Reading a nanobody interface on a DUF3022 protein

The starting design is a nanobody of 112 residues, modelled against the strands and loops of a DUF3022 domain-containing protein from Xanthomonadaceae. All structures and binding outcomes here are computational predictions, and none has been measured.

Target sequence: MAQLANIGSAYQEALKALGEQVARAYREECSEFTVAAGLIQGNTLIAITVTFNHTGAECWVPLDLGGQPWTDERRCQIEDDARRILGARLLVEHEVAALVATRMEEVLNGYR

Starting nanobody: EVQLVESGGGLVQAGGSLRLSCVASGITLSGLRLAWYRQPPGNERDWVATIRESLINYADSVKGRFTVSRDNAKNTLYLQMNSLEPEDTATYYCWDRDNDIWGQGTLVTVSS

Modelled complex:
């Protein structure tokens, strides 16, 4: 239980940090992107990477591999979780931008 | 002096295959963030693929048709291109992202 909670906390922080990088970069890139996870630094770290499909610009975060084996199942789960969080994060960004634009129009029209 | 030299380009019919090589001197390729880019005639460079140790990522336009690999003994990066299309016509470059070194490029022409 404590081990799962610790892994989950660091994992959640990594995905959140990735989401913030991607949301920031997406404003400039405005393109589809690809998520990939893999081992780096002599198989001691996981890199969770987002690459924007046109320019090849990257956002990425490290995650400690820990004592757990690196498997295709673990890779797929990480990639799926990242896609899910990034999708949700970008939807929030778009909704906030749309709401701000609507409020600005309401304010300007109210000055008539 | 650090150099990257691409080779293997040429003229090929649509549906054909080519394998590009990028031979490095002055640096060891293992562990580096390496990429393939391409520049179609009269256009900007487009990202094709990235490799970082075991992490490989492809642009959607080439996924399933192109394969990146690295031979550490020969200090060489490869791009295997299958099912080539006229839209793949470009000068292909390898890039060492960590040191910001580009090769001179190799021209691939795909005829219909």
């Amino acid at each position: 239980m404590a081990q799962l909670a610790n892994i989950g906390s660091a994992y959640q922080e990594a995905l959140k940090a990735l989401g913030e990088q991607v949301a920031r970069a997406y404003r400039e890139e405005c393109s589809e992107f690809t998520v990939a996870a893999g081992l780096i630094q002599g198989n001691t770290l996981i890199a969770i990477t987002v690459t924007f499909n046109h320019t090849g610009a990257e956002c990425w975060v490290p995650l400690d591999l820990g004592g757990q084996p690196w498997t295709d199942e673990r890779r797929c789960q990480i990639e799926d979780d990242a896609r899910r969080i990034l999708g949700a994060r970008l939807l929030v960004e778009h909704e906030v931008a749309a709401l701000v634009a609507t409020r600005m129009e309401e304010v300007l029209n109210g000055y008539r | 002096e650090v150099q990257l030299v691409e080779s293997g380009g040429g003229l090929v019919q649509a549906g054909g295959s080519l394998r590009l090589s990028c031979v490095a001197s002055g640096i060891t390729l293992s562990g580096l963030r390496l990429a393939w880019y391409r520049q179609p005639p009269g256009n900007e460079r487009d990202w094709v693929a990235t490799i970082r140790e075991s992490l490989i990522n492809y642009a959607d336009s080439v996924k399933g048709r192109f394969t990146v690999s690295r031979d550490n003994a020969k200090n060489t990066l490869y791009l295997q291109m299958n099912s080539l299309e006229p839209e793949d016509t470009a000068t292909y470059y390898c890039w060492d992202r960590d040191n910001d070194i580009w090769g001179q490029g190799t021209l691939v022409t795909v005829s219909s």

Numbering runs sequentially along each chain, with no antibody scheme. In the binder's CDR2, R52 and E53 lie against target I40, while L55 and N57 cover the strand from target T34 to G38. Binder framework residues Y37, D46, W47 and D60 gather around the target's N53 to T55 loop. R33 in CDR1 and R97 in CDR3 both form salt bridges with target E58. Each trial mutates the baseline, meaning the best design so far, which at first is this one.

Trial 1 makes the CDR2 mutation R52Y, and predicted affinity turns out lower. The binder's arginine packs against target I40 and W60, whereas the tyrosine variant cannot be placed with confidence. A rigid ring may be a poor substitute for a long, flexible, charged chain here. The baseline stays.

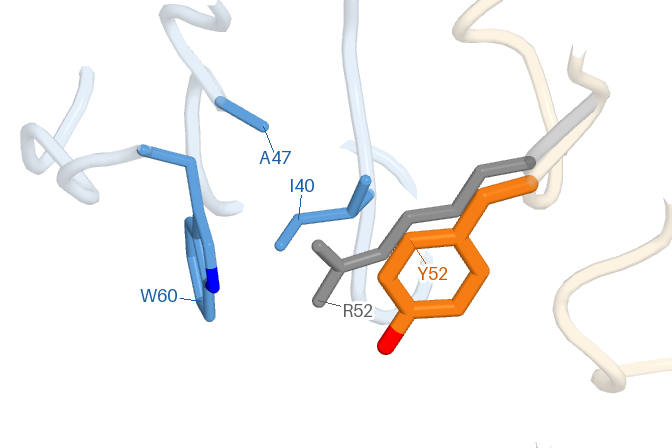
R52Y beside target I40, A47 and W60, with the old side chain gray, the new one orange and target residues blue. Here and below, any dashes link polar atoms that lie close in one sampled model; the text follows the consensus of the predictions, so the two can differ.

In trial 2, the E53S mutation sharply decreases the binder's predicted affinity. Glutamate rests on target I40 and hydrogen bonds to the backbone of the loop residues Q41 and G42. The variant has no reliable pose, but a short, neutral serine plausibly cannot replace a carboxylate as a partner for that backbone.

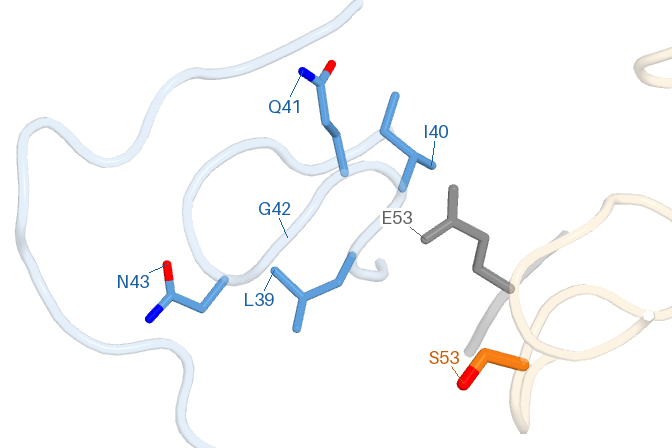
E53S with target residues L39 to N43.

Trial 3 combines R52L and R97Y, and the binder is greatly impaired in predicted binding. Binder R52 lies on target I40 and W60, while R97 pairs with target E58 and hydrogen bonds to the G56 backbone. Two positive charges vanish at once and the model finds no convincing placement, so this trial cannot divide the blame.

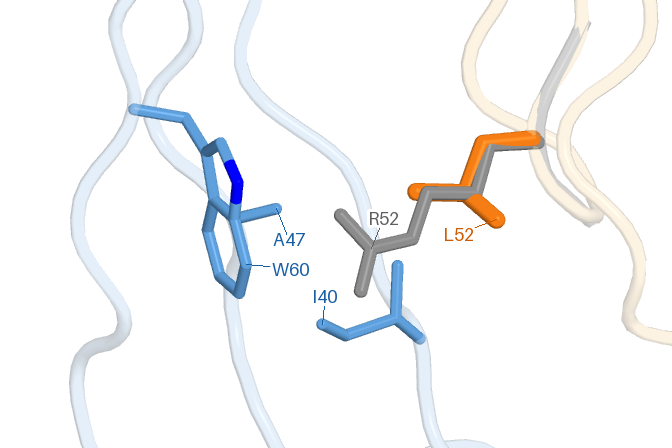
R52L near target I40, A47 and W60, with the variant laid onto the earlier design's pose.

Trial 4 tests N57K in CDR2, and the variant's modelled binding falls far below the baseline's. Asparagine lies against target T34 and A36 and hydrogen bonds to T51. With lysine the pose is uncertain. A long, charged side chain probably has too little room against these small strand residues.

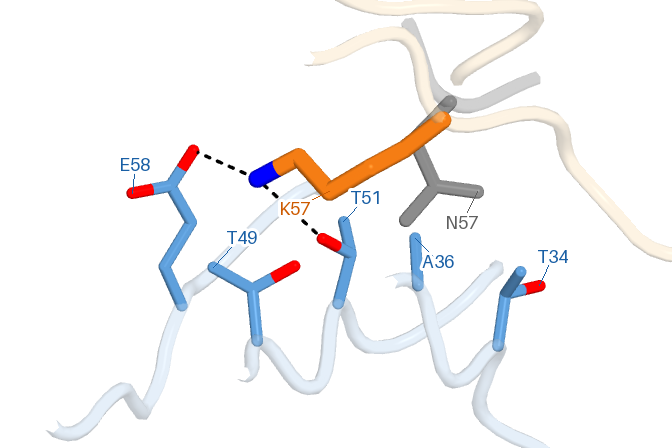
N57K with target T34, A36, T49, T51 and E58.

Trial 5 sets R52M against the baseline, and the baseline is the better predicted binder. Methionine keeps much of arginine's length and flexibility, yet gives no dependable pose. Greasy contact with target I40 and W60 may therefore be only part of the job, with arginine's charged, flat tip also contributing.

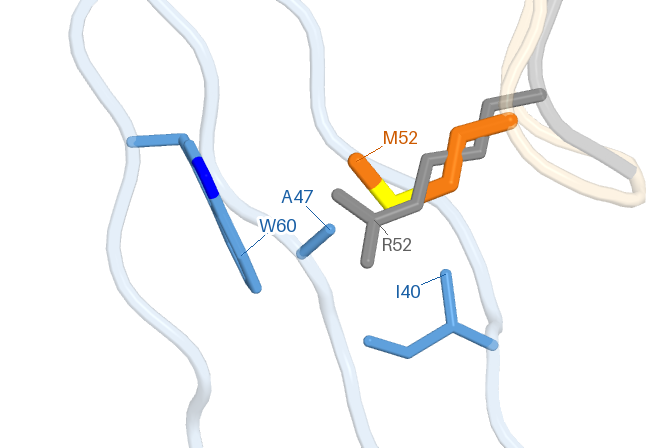
R52M near target I40, A47 and W60.

Trial 6 makes N57S, and predicted affinity comes out higher. Serine gives up asparagine's packing and its hydrogen bond to target T51, and only grazes A36 and T51. The contacts alone do not explain a gain. Taken with lysine, the result suggests that a small side chain lets CDR2 settle more comfortably on the strands. N57S joins the baseline.

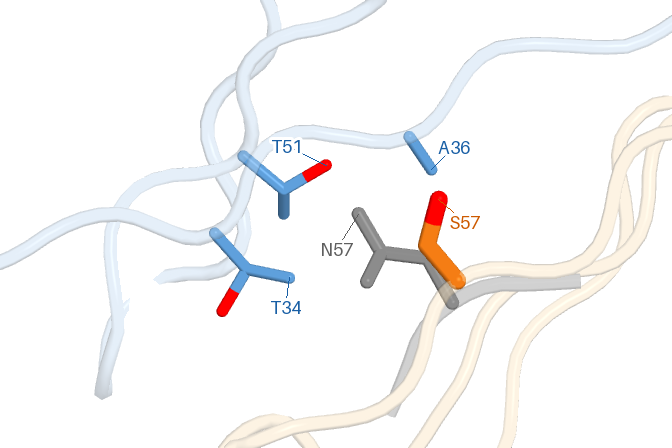
N57S with target T34, A36 and T51.

In trial 7, the CDR3 mutation R97D decreases computed affinity. In this baseline the arginine packs against target E58 and hydrogen bonds to the G56 backbone, while aspartate makes no lasting contact. Binder R33 picks up packing on E58, apparently without making up the loss. A short, negative side chain is a likely mismatch near a glutamate.

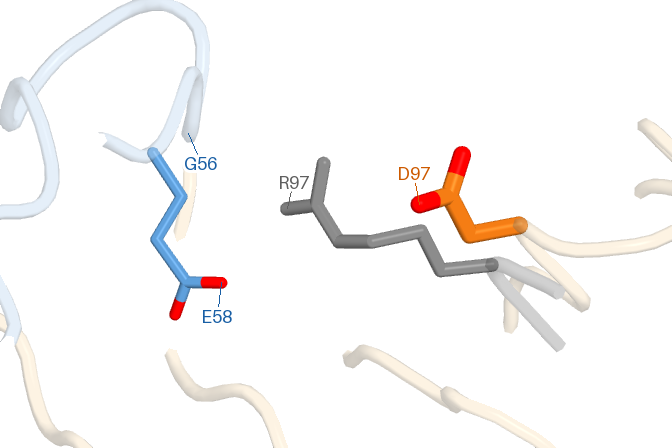
R97D with target G56 and E58.

Carrying E53Y in trial 8, the binder is predicted to bind much less well than the baseline. No trustworthy pose emerges to replace glutamate's hold on the target's Q41 and G42 backbone. A small hydroxyl residue and a large one have both fared badly here, which points toward the carboxylate as the useful feature.

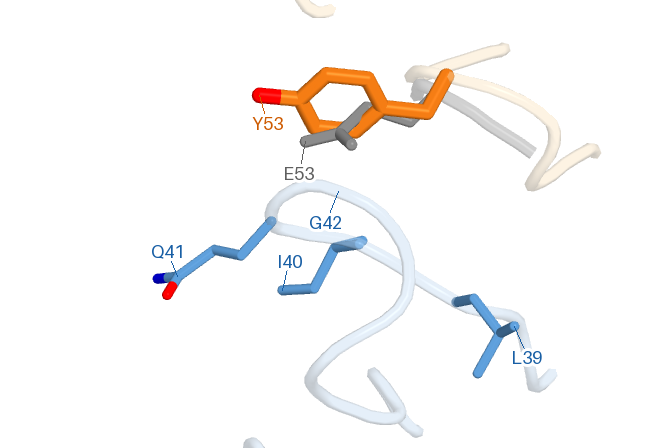
E53Y by target L39 to G42, with the variant laid onto the earlier design's pose.

Trial 9 pairs R33N in CDR1 with Y58H in CDR2, and the variant outperforms the baseline in predicted binding. Binder position 33 trades its salt bridge with target E58 for a hydrogen bond, and histidine at 58 merely brushes target T34, as tyrosine does. Nearby, binder S54 gains a backbone-to-backbone hydrogen bond with target L39, the kind that pairs strands. Neither mutation can be credited alone, and both are carried forward.

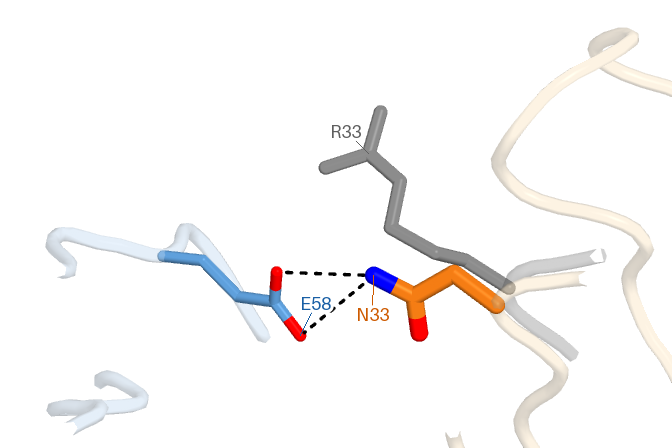
R33N with target E58.

Trial 10 compares the baseline with a variant carrying S54L and L55F, and the prediction favors the baseline by a wide margin. Binder S54 bonds to the target's L39 backbone through both its backbone and its side chain. Binder L55 covers target A37, G38, A47 and T49. Enlarging both leaves the pose unresolved, perhaps through crowding, though either mutation could be responsible.

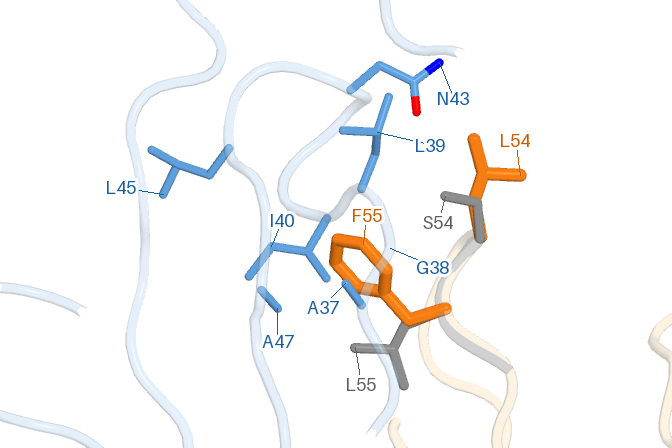
S54L and L55F near target A37 to I40 and A47, with the variant laid onto the earlier design's pose.

Following E53D in trial 11, predicted affinity is about unchanged. Aspartate keeps the packing on target I40 and the hydrogen bonds to the Q41 and G42 backbone, supporting the idea that the carboxylate matters more than chain length. The neighbors adjust: binder S54 swaps its side-chain bond from target L39 to N43, binder L55 gains a backbone bond with L39 and packing on I40, and binder R52 leaves W60. These exchanges seem to cancel, and the baseline keeps E53.

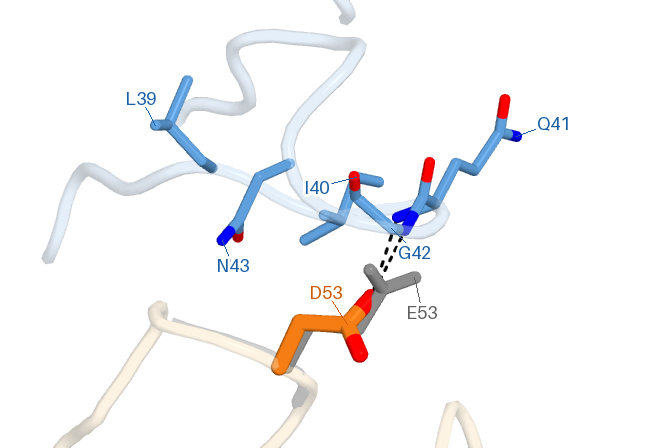
E53D with target residues L39 to N43.

In trial 12, R52W and S54V together greatly decrease predicted affinity. Tryptophan puts a bulky ring where arginine meets target I40 and W60, and valine removes the hydroxyl that bonds to the target's L39 backbone. The variant cannot be positioned reliably, and the two effects cannot be separated.

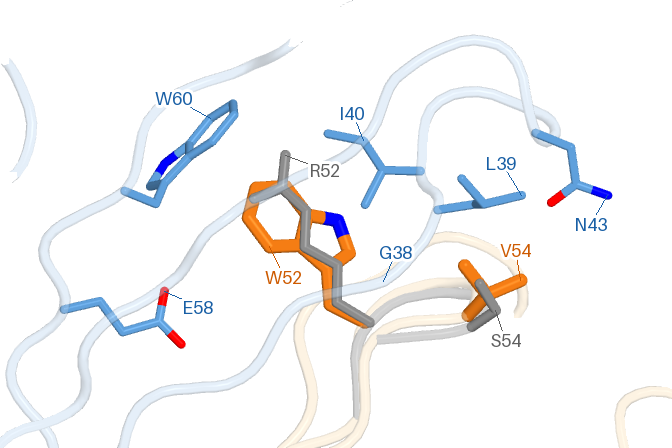
R52W and S54V near target G38 to I40 and W60, with the variant laid onto the earlier design's pose.

Trial 13 makes S54L alone, and the binder is heavily impaired in modelled binding, again without a credible pose. Leucine cannot make serine's side-chain hydrogen bond to target L39, and its bulk may also push the two backbones apart. S54L is thus enough to cause a loss like that of trial 10, which leaves the effect of L55F unknown.

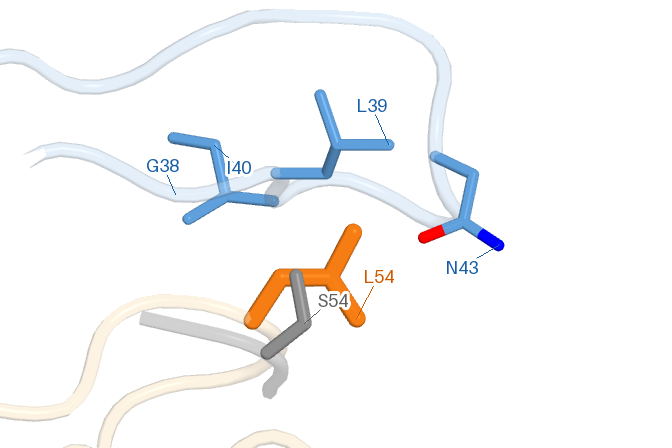
S54L near target G38, L39, I40 and N43, with the variant laid onto the earlier design's pose.

Trial 14 introduces A59I in CDR2, and this variant's predicted binding surpasses the baseline's. Alanine only skims target T34 and N53, whereas isoleucine packs against N53. Binder L55 also gains packing on target A36, and binder D60 no longer sits close to the like-charged target E32. The larger hydrophobic side chain probably fills spare space and slightly reseats its neighbors. A59I enters the baseline.

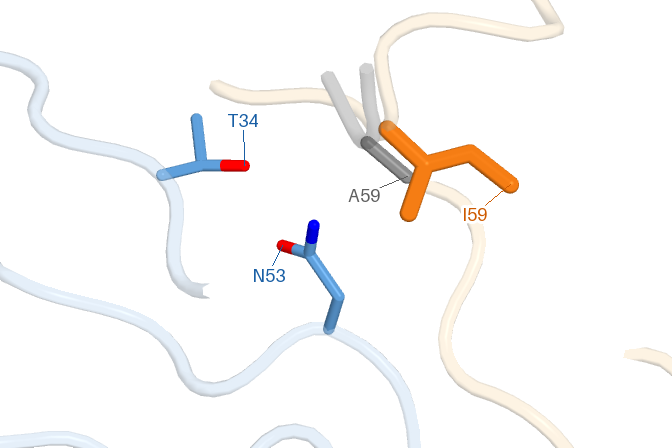
A59I with target T34 and N53.

Trial 15 tests R52L on its own, and of the two designs the baseline is by far the stronger predicted binder. Leucine still packs on target I40 but loses W60, and binder L55 loses its contact with target A36. Leucine seems too short to span I40 and W60. Since the longer methionine and tyrosine also fall behind, arginine's advantage probably combines reach, shape and charge.

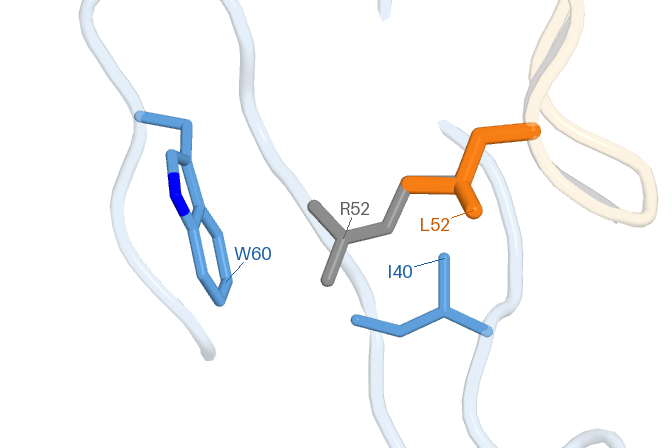
R52L with target I40 and W60.

Trial 16 makes N33T, and computed affinity turns out lower. Asparagine hydrogen bonds to target E58, while threonine holds no stable contact, perhaps because it cannot reach. Binder R97 also loses its bond to target G56 and its packing on E58, and binder S54 loses its backbone pairing with L39. New hydrogen bonds from binder E44 and D46 to target H54, and packing of binder L55 on target T49, evidently do not compensate.

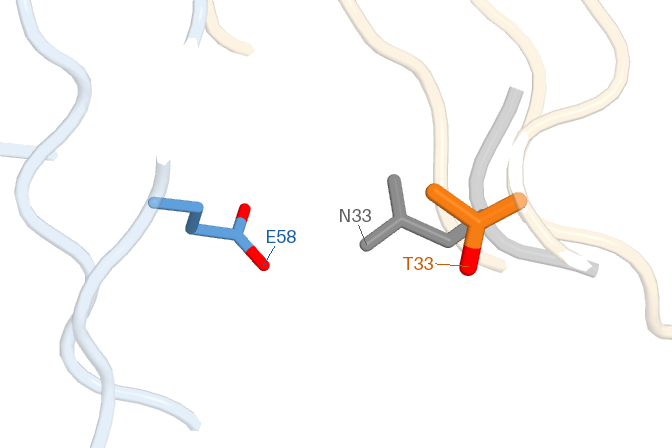
N33T with target E58.

In trial 17, L55Q and I59E together strongly decrease predicted affinity. Binder L55 covers target A36, A37, G38 and A47, and binder I59 packs on target N53. Both hydrophobic side chains become polar, and no well-defined pose remains. Burying glutamine on that nonpolar patch could be costly, as could adding a negative charge beside binder D60, but the trial isolates neither.

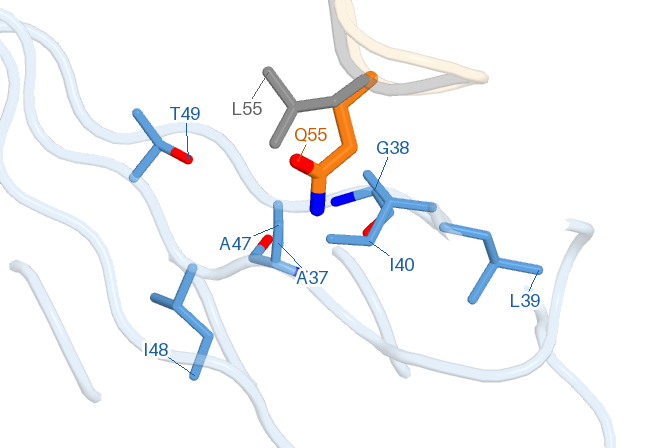
L55Q near target A37, G38, A47 and T49, with the variant laid onto the earlier design's pose.

The best design overall is the one from trial 14, carrying R33N, N57S, Y58H and A59I. Its interface is modelled with confidence, and it is predicted to bind far better than the starting design.

Final nanobody: EVQLVESGGGLVQAGGSLRLSCVASGITLSGLNLAWYRQPPGNERDWVATIRESLISHIDSVKGRFTVSRDNAKNTLYLQMNSLEPEDTATYYCWDRDNDIWGQGTLVTVSS

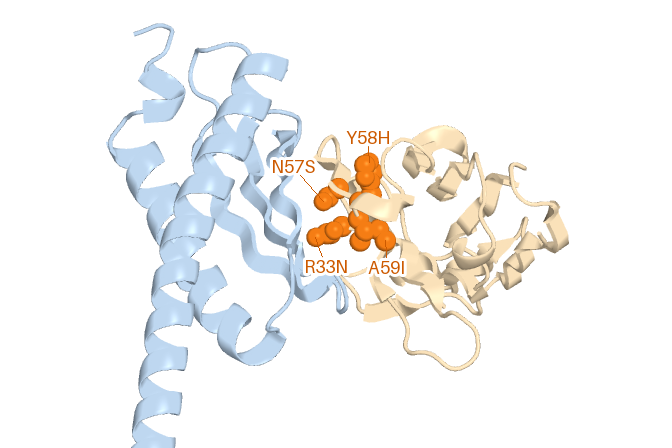
The whole final complex, with the target pale blue, the binder pale orange and side chains that differ from the start as orange spheres.

For this target, the predictions favor an interface centered on binder positions 52 to 55. They prefer arginine at 52 across target I40 and W60, a carboxylate at 53 for the Q41 and G42 backbone, and a small, hydrogen-bonding serine at 54 against L39. Leucine at 55 covers the nonpolar patch around target A37, although it is never changed alone. Further along, a small residue suits binder position 57, and isoleucine at 59 packs on target N53.

Around target E58, the predictions favor arginine at binder position 97 and a hydrogen-bonding asparagine at 33, adopted together with H58. Framework Y37 and W47 hold the target's N53 to T55 loop in both the starting and final designs, but are untested. The substitutions to avoid, by these models, are hydrophobic or aromatic residues at binder position 52, loss of the carboxylate at 53, hydrophobic bulk at 54, lysine at 57, threonine at 33, aspartate at 97, and polar residues at 55 and 59 together.